# Mutating a minibinder against Shewanella SufE

The target is the Fe-S metabolism protein SufE from Shewanella.

Target sequence: MNSAPPQTKLNDSDFQEFLQLQQHQAESIAQATNWQDKYRQLMQLSKQMTKFAPSLQHDDALVQGCESKAWVYHRKLGNKHYFIADSEARIVKGLIALLLLACQGKTTEELQRFDARDHFHYLGLEGQLSPSRANGLYALVNTIQAAAAC

Starting minibinder: IPAYVADAAALRRQLRRALPGPRNREARRRFIARLRAVERAGGDTAGQRREFLRKLDALERLVRRADIEDWLRDFALDNVANVRRLTRKAMRQ

Co-folded model of the target and the binder:
Amino acid sequence: MNSAPPQTKLNDSDFQEFLQLQQHQAESIAQATNWQDKYRQLMQLSKQMTKFAPSLQHDDALVQGCESKAWVYHRKLGNKHYFIADSEARIVKGLIALLLLACQGKTTEELQRFDARDHFHYLGLEGQLSPSRANGLYALVNTIQAAAAC
Amino acid sequence: IPAYVADAAALRRQLRRALPGPRNREARRRFIARLRAVERAGGDTAGQRREFLRKLDALERLVRRADIEDWLRDFALDNVANVRRLTRKAMRQ
């Protein structure tokens, strides 16, 4: 549960409308036959993600365990969970895009069953991340799943 | 090996694979040579870490001026920034 002061300036639609990406963009990455095409598309997803205003880059929203700064805000609306997120690192921001495509608008049960290792293996990105990027990805996953468990 | 050197080595391997074709041959050669120099400068002393940062700054300048696709430039610069952050974290400890 995120209760930082910047969250009081966010309304429900900020969470519901944050992710403006489409499922076929994740599928396109999964179907790319080489890692260059996968990373090119990842960088394009990064560019399409909304950039946080400085007021949202609050220390209380920092993802623990991510070497690059990343911020996550969470809101449960009805029985579904919504997230907004950003990072100072473009690669991490692209990973956030892929995570939110899989996790946005899901129930607690669906989020708890989410297997990030299997999902990123399916995308063909597991094993292609540097050590610190892999650690950052799983820190983001832990943050998302922990928020949903509350 | 230090975390920042490991991430630099990962970047070197990725750039070797990312710059196929004769058009990118010279840029690839220069990036790989610079990254190897960055990796060799890595170590546990403050002097080695400062030398590593100087080499990394030279790599950044090379990447910014290279005739390569925008996505690849962004990828390389993002990783240079990441390696710099890891190095600075190590220097504070």

Every structure and every effect on binding described here is predicted by computation, not measured.

## 1. D7E

Asp7, in the binder's first helix, hydrogen bonds to the target's Ser130 and Ser132. With glutamate there, predicted binding improves, and D7E joins the baseline, the best design so far. Glu7 makes the same hydrogen bonds, including one to the Ser132 backbone. A longer side chain might reach them more comfortably, but the contacts alone do not explain the gain.

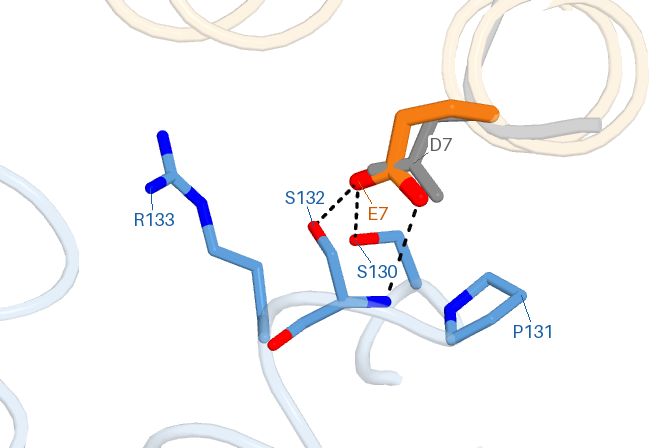
D7E beside target Ser130, Ser132 and Arg133, with the old side chain gray, the new one orange and target residues blue. Throughout, dashed lines are the polar contacts of just the one model drawn; only those that persist from model to model count as bonds in the text.

## 2. A10S

One turn along, the binder's Ala10 rests against the target's Ser130. Serine leaves predicted binding about the same, so alanine stays. Ser10 touches the same residue without forming a hydrogen bond to the target, which suggests its hydroxyl has little to offer here.

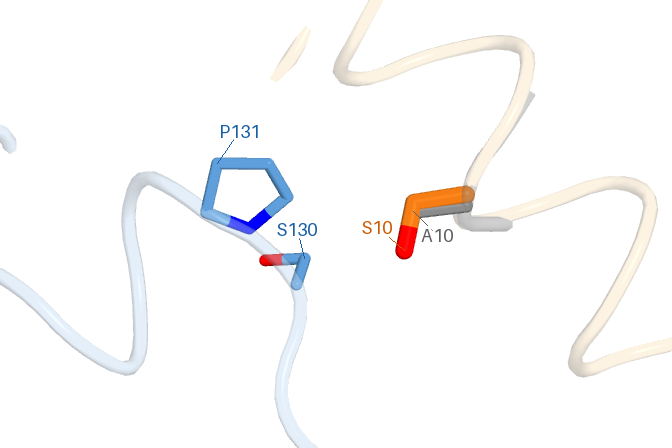
A10S with target Ser130 and Pro131.

## 3. A18L

Ala18, near the end of the binder's first helix, lies against the target's Tyr39. The modelled interaction holds level with leucine, and the baseline stands. Leu18 reaches both Trp35 and Tyr39, but binder Gln14 loses Tyr39 and binder Asp78 loses a hydrogen bond to Arg133. Gains and losses may cancel.

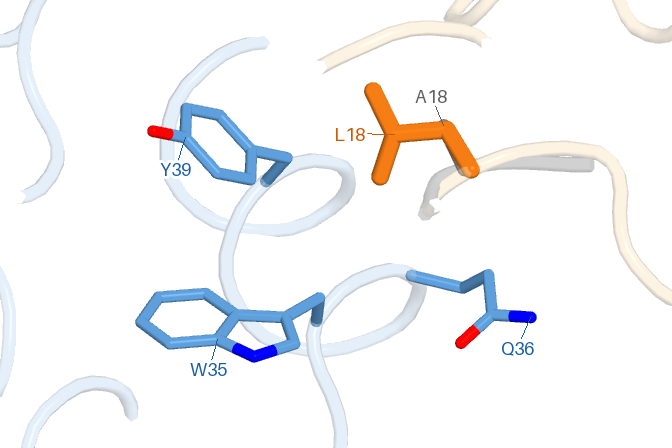
A18L with target Trp35, Gln36 and Tyr39.

## 4. D78T

Asp78, in the binder's fourth helix, sits against the target's Ala89, Arg90 and Ile91. It hydrogen bonds to the backbone of the last two and forms a salt bridge with Arg133. Threonine reduces predicted binding and is discarded.

Thr78 keeps only a hydrogen bond to Arg90 and contact with Ile91. Backbone NH groups at the start of a helix welcome a carboxylate, and a neutral hydroxyl probably cannot serve both them and Arg133.

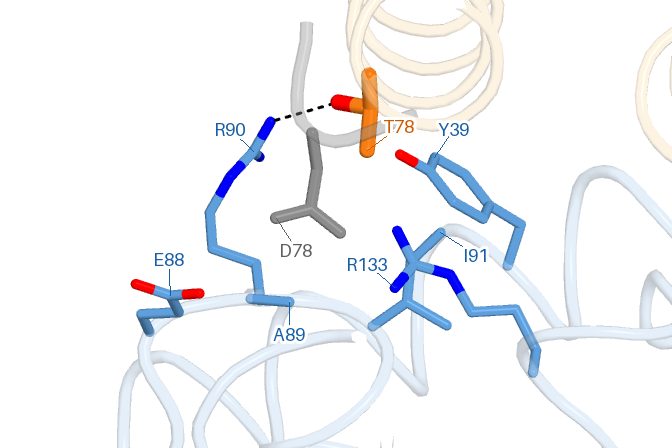
D78T with target Ala89, Arg90, Ile91 and Arg133.

## 5. P20D/G21E/N82Q

Where the binder's first helix gives way to a loop, Pro20 grazes the target's Gln36 and Gly21 has no lasting contact. In the fourth helix, Asn82 hydrogen bonds to Ser132 and leans on Arg133. This mutant is superior by the score, and all three mutations enter the baseline.

Asp20 and Glu21 only brush Gln36. Gln82 both touches and hydrogen bonds to Ser132 and Arg133, and binder Asn79 gains a hydrogen bond to Arg133. That richer polar network is a plausible cause, though the three mutations cannot be credited separately.

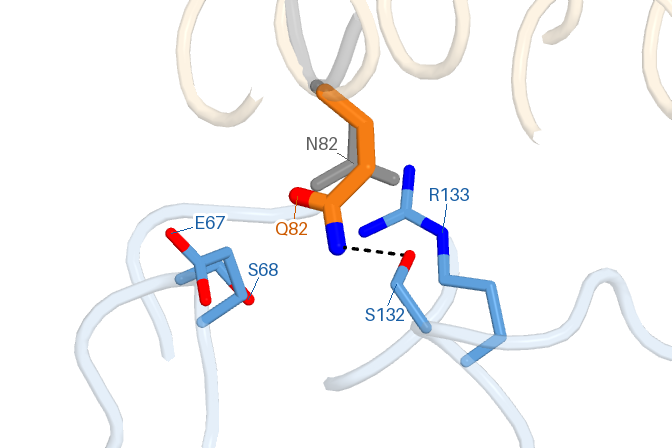
N82Q with target Glu67, Ser68, Ser132 and Arg133.

## 6. R17K/N79E/Q82W

The binder's Arg17 lies on the target's Trp35 and hydrogen bonds to Gln36 and Gln128. Asn79 and Gln82 both hydrogen bond to Arg133, and Gln82 also to Ser132. The modelled interaction gets much weaker, and the mutant is dropped.

Lys17 retains Trp35 and Gln128, Glu79 forms a salt bridge with Arg133, and Trp82 spreads across Glu67, Ser68, Ser132 and Arg133. However, binder Asp78 loses its hold on Ala89 and Arg90. The bulky indole may be nudging that anchor out of place.

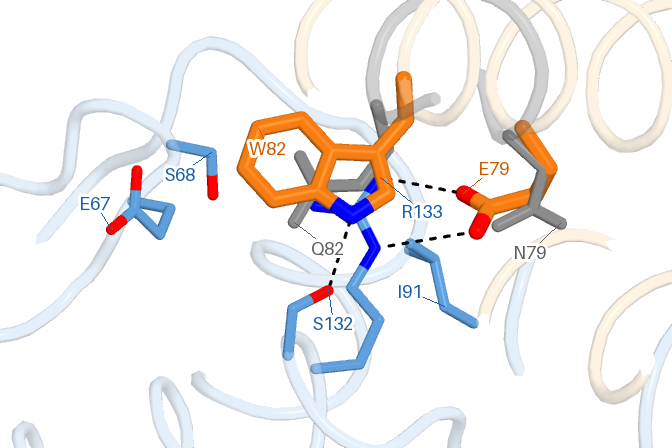
Q82W and N79E with target Glu67, Ser68, Ile91, Ser132 and Arg133.

## 7. R17V/D74L/D78E

This mutant replaces binder Arg17, which lies on Trp35, and two aspartates: Asp74, paired with the target's Arg90, and Asp78, paired with Arg133. It is inferior by the score, so the baseline stays.

Val17 keeps only Trp35, and Leu74 hardly reaches Met43 and Arg90. Glu78 pairs with Arg90 in place of Arg133 and loses the hydrogen bond to the Ile91 backbone. Rearranging the acids around these arginines could account for the loss.

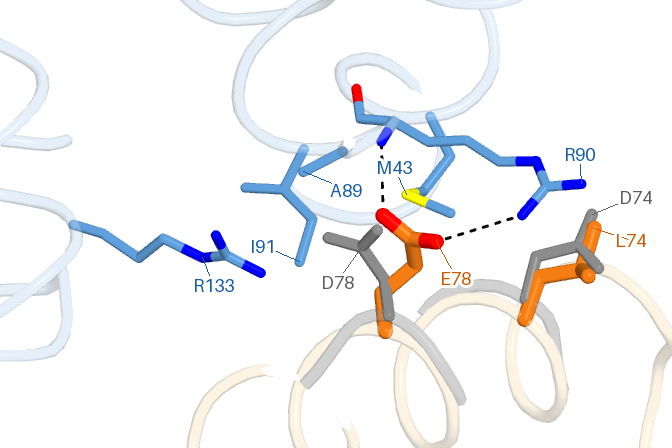
D78E and D74L with target Met43, Ala89, Arg90, Ile91 and Arg133.

## 8. A18F/F75Y/Q82N

In the current baseline, Ala18 touches the target's Trp35, Phe75 nestles among Trp35, Tyr39, Met43 and Ile91, and Gln82 hydrogen bonds to Ser132 and Arg133. Predicted binding falls, and none of the three mutations is kept.

Phe18 covers Trp35, Gln36 and Tyr39, while Tyr75 misses Trp35. With Asn82 restored, the hydrogen bonds from binder positions 79 and 82 to Arg133 vanish. Either that loss or crowding between the new rings might be responsible.

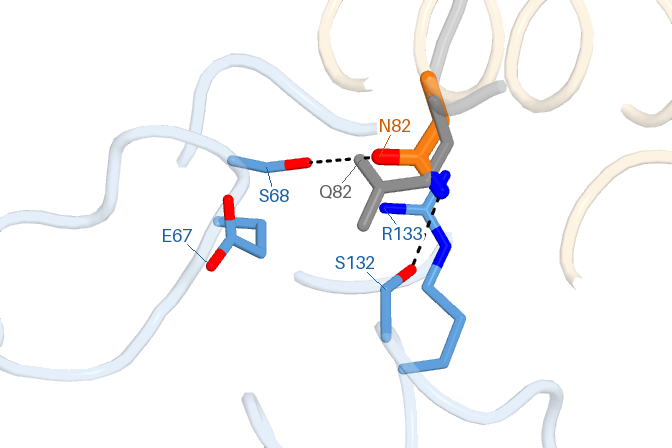
Q82N with target Glu67, Ser68, Ser132 and Arg133.

## 9. F75Y

Here the binder's Phe75, in its hydrophobic patch on the target, changes alone. Predicted binding is essentially unchanged, and phenylalanine remains. Tyr75 touches Trp35, Tyr39, Met43 and Ile91 just as before. The hydroxyl seems tolerated, so mutant 8 probably suffered from its other mutations or from the combination.

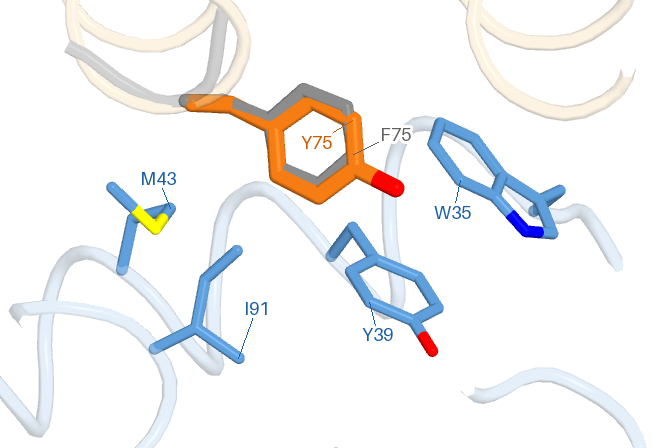
F75Y with target Trp35, Tyr39, Met43 and Ile91.

## 10. Q14R/N79Y/R85F

The binder's Gln14 lies on the target's Trp35 and hydrogen bonds to the Gln128 backbone. Asn79 hydrogen bonds to Arg133, while Arg85 touches Ser68 and pairs with Glu88. By the score this mutant is far inferior, and it is set aside.

Arg14 leaves Trp35 for Gln128 and Leu129. Tyr79 lies against Ile91, Ser130 and Arg133 without the hydrogen bond, and Phe85 touches only Glu67. Aromatic rings likely make poor substitutes for polar partners on this charged surface.

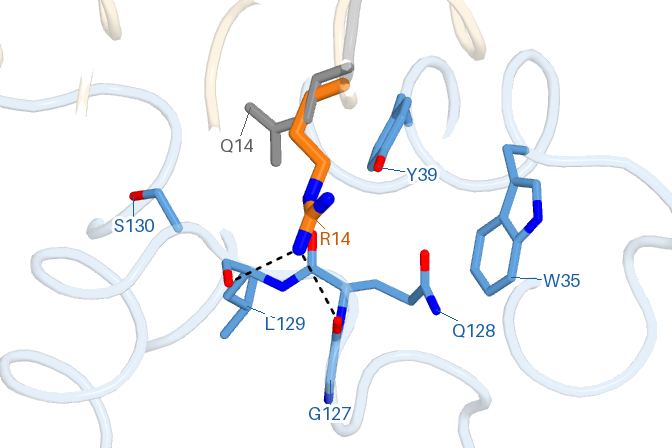
Q14R with target Trp35, Gln128, Leu129 and Ser130.

## 11. E21Y/Q82I/K89E

Binder Glu21 skims the target's Gln36, Gln82 hydrogen bonds to Ser132 and Arg133, and Lys89, late in the fourth helix, forms a salt bridge with Glu67. Predicted binding drops sharply, leaving the baseline in place.

Tyr21 settles against Gln36, but Ile82 touches only Ser68, Glu89 has no stable partner, and binder Asp78 lets go of Ile91. Isoleucine's side chain cannot hydrogen bond and glutamate would repel Glu67, so both may contribute.

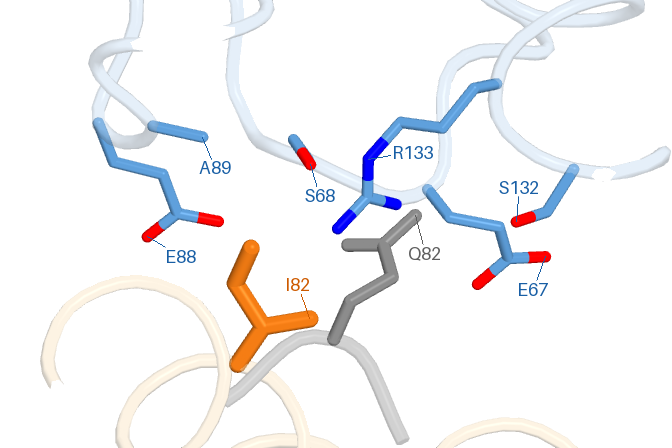
Q82I with target Glu67, Ser68, Ser132 and Arg133.

## 12. E7W/E21R/K89D

The binder's Glu7 hydrogen bonds to the target's Ser130 and Ser132, Glu21 sits at the fringe by Gln36, and Lys89 pairs with Glu67. The modelled interaction becomes far weaker, and the mutations are rejected.

Trp7 makes only glancing contact with Glu67, Pro131 and Ser132, Arg21 remains peripheral, and Asp89 finds no partner. Losing the serine hydrogen bonds and the salt bridge together is the likely cost.

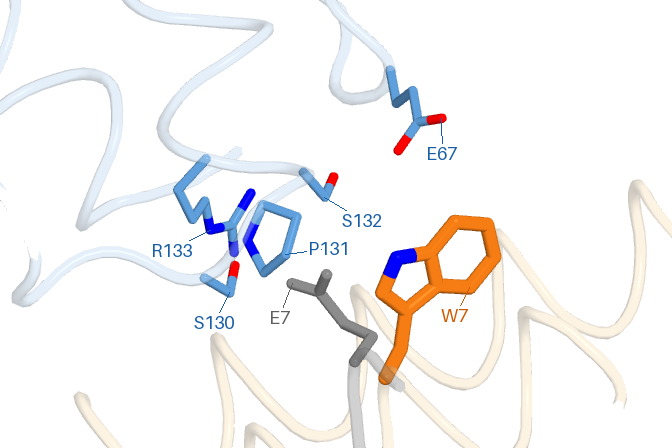
E7W with target Glu67, Ser130, Pro131 and Ser132.

## 13. R17H

Binder Arg17 combines contact on the target's Trp35 with hydrogen bonds to Gln36 and Gln128. Histidine comes out about even by the score and is not adopted. His17 keeps only Trp35, while binder Gln14 and Ala18 pick up Tyr39. The hydrogen bonds appear to be worth little, or else the new packing offsets them.

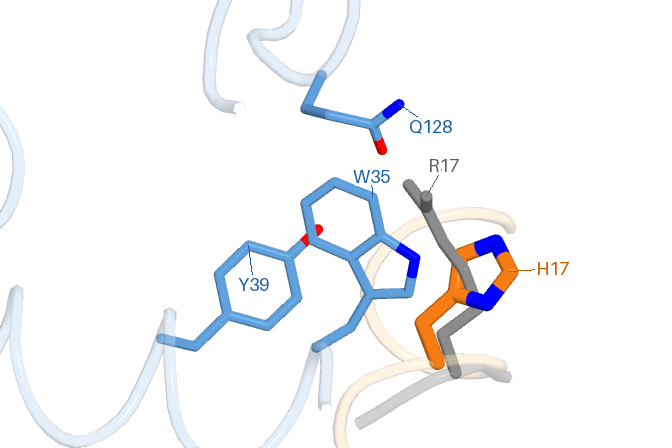
R17H with target Trp35, Tyr39 and Gln128.

## 14. E21R/D74S/F75D

Besides Glu21, loosely placed by the target's Gln36, this mutant changes binder Asp74, the partner of Arg90, and Phe75 in the hydrophobic patch. Predicted binding is reduced, and the baseline holds.

Arg21 still only grazes Gln36, and position 74 stays against Arg90 without its salt bridge. Asp75 hydrogen bonds to Tyr39 and touches Met43 but abandons Trp35 and Ile91. Putting a small, charged group among nonpolar side chains is probably costly.

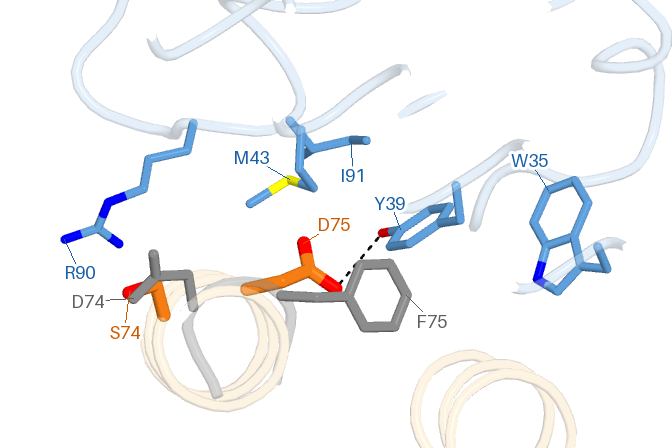
F75D and D74S with target Trp35, Tyr39, Met43, Arg90 and Ile91.

## 15. N79L/R85L/L86E

On the binder's fourth helix, Asn79 hydrogen bonds to the target's Arg133, Arg85 pairs with Glu88, and Leu86 rests on Glu67. The modelled interaction weakens, so nothing carries forward.

Leu79 touches Ile91 and Leu85 touches Glu67 and Ser68, but the original polar links are gone. Glu86 gains a hydrogen bond to Ser132 while bringing its negative charge close to Glu67. As in mutant 10, making positions 79 and 85 hydrophobic may be part of the problem.

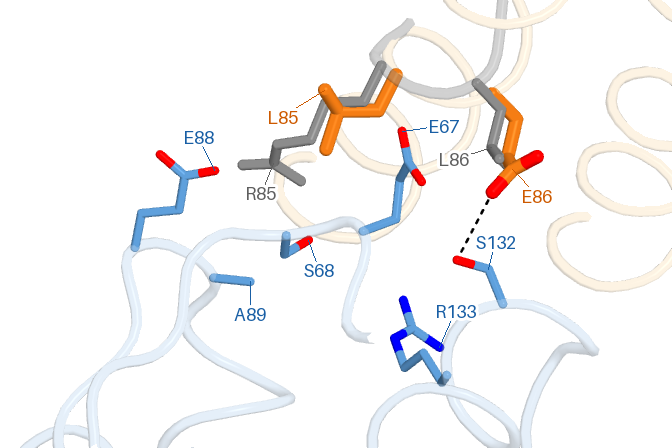
R85L and L86E with target Glu67, Ser68, Glu88 and Ser132.

## 16. W71D/D74E/N79Q

The binder's Trp71 covers the target's Gln36, Tyr39 and Arg40, Asp74 pairs with Arg90, and Asn79 hydrogen bonds to Arg133. Predicted binding barely moves, and the baseline is retained.

Asp71 touches Arg40 and Met43, hydrogen bonds to Gln44 and pairs with Lys47. Glu74 bridges Lys47 and Arg90, while Gln79 hydrogen bonds to Ser130 and Arg133. These added polar contacts may make up for the missing indole.

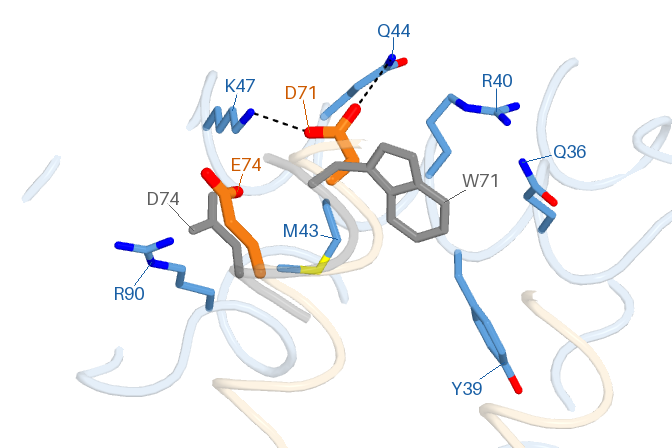
W71D and D74E with target Tyr39, Arg40, Gln44, Lys47 and Arg90.

## 17. R17V

Binder Arg17, which contacts the target's Trp35, Gln36 and Gln128, becomes valine with no accompanying mutation. The modelled interaction is about as strong as before, and arginine stays. Val17 keeps Trp35, and the backbone of binder Ala18 takes over a hydrogen bond to Gln36. This points to D74L, D78E or the combination as the trouble in mutant 7.

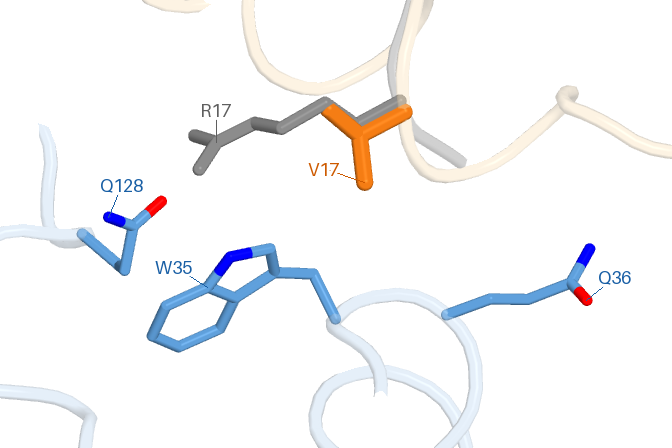
R17V with target Trp35, Gln36 and Gln128.

## 18. K89R

The binder's Lys89 forms a salt bridge with the target's Glu67. With arginine, predicted binding is effectively unchanged, so lysine is kept. Arg89 preserves the bridge and adds some packing on Glu67, suggesting that the positive charge matters more than which side chain carries it.

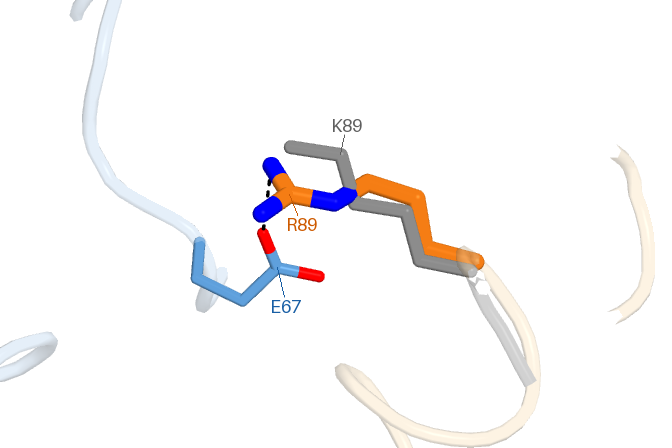
K89R with target Glu67.

## The final design

The best design is mutant 5, carrying D7E/P20D/G21E/N82Q. Its predicted binding is far better than the starting design's, and its interface is modelled with confidence.

Final sequence: IPAYVAEAAALRRQLRRALDEPRNREARRRFIARLRAVERAGGDTAGQRREFLRKLDALERLVRRADIEDWLRDFALDNVAQVRRLTRKAMRQ

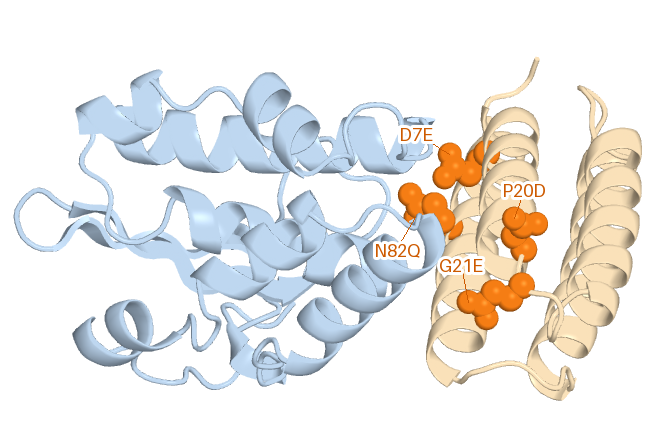
The final complex, with the target pale blue, the binder pale orange and side chains that differ from the start as orange spheres.

## What SufE wants from a binder

The predictions favor an aromatic contact flanked by well-matched polar groups. Binder position 75 suits phenylalanine or tyrosine against the target's Trp35, Tyr39, Met43 and Ile91. Position 78 favors aspartate, which engages the Arg90 and Ile91 backbone and Arg133 at once. Position 7 prefers glutamate to aspartate for the target's Ser130 and Ser132.

Evidence elsewhere comes mostly from combined mutations and is less certain. It favors an acid at 74 for Arg90, amides at 79 and 82 for Arg133, arginine at 85 for Glu88, and lysine or arginine at 89 for Glu67. Positions 10, 17 and 18 tolerate some variation, and Trp71 can give way to aspartate alongside D74E/N79Q.

The models argue against bulky or hydrophobic replacements at 7, 79, 82 and 85, an acid at 75, and negative charges facing Glu67. Extra contact area alone does not reliably improve predicted binding, especially when it comes at the expense of the polar network around Arg90, Ser132 and Arg133.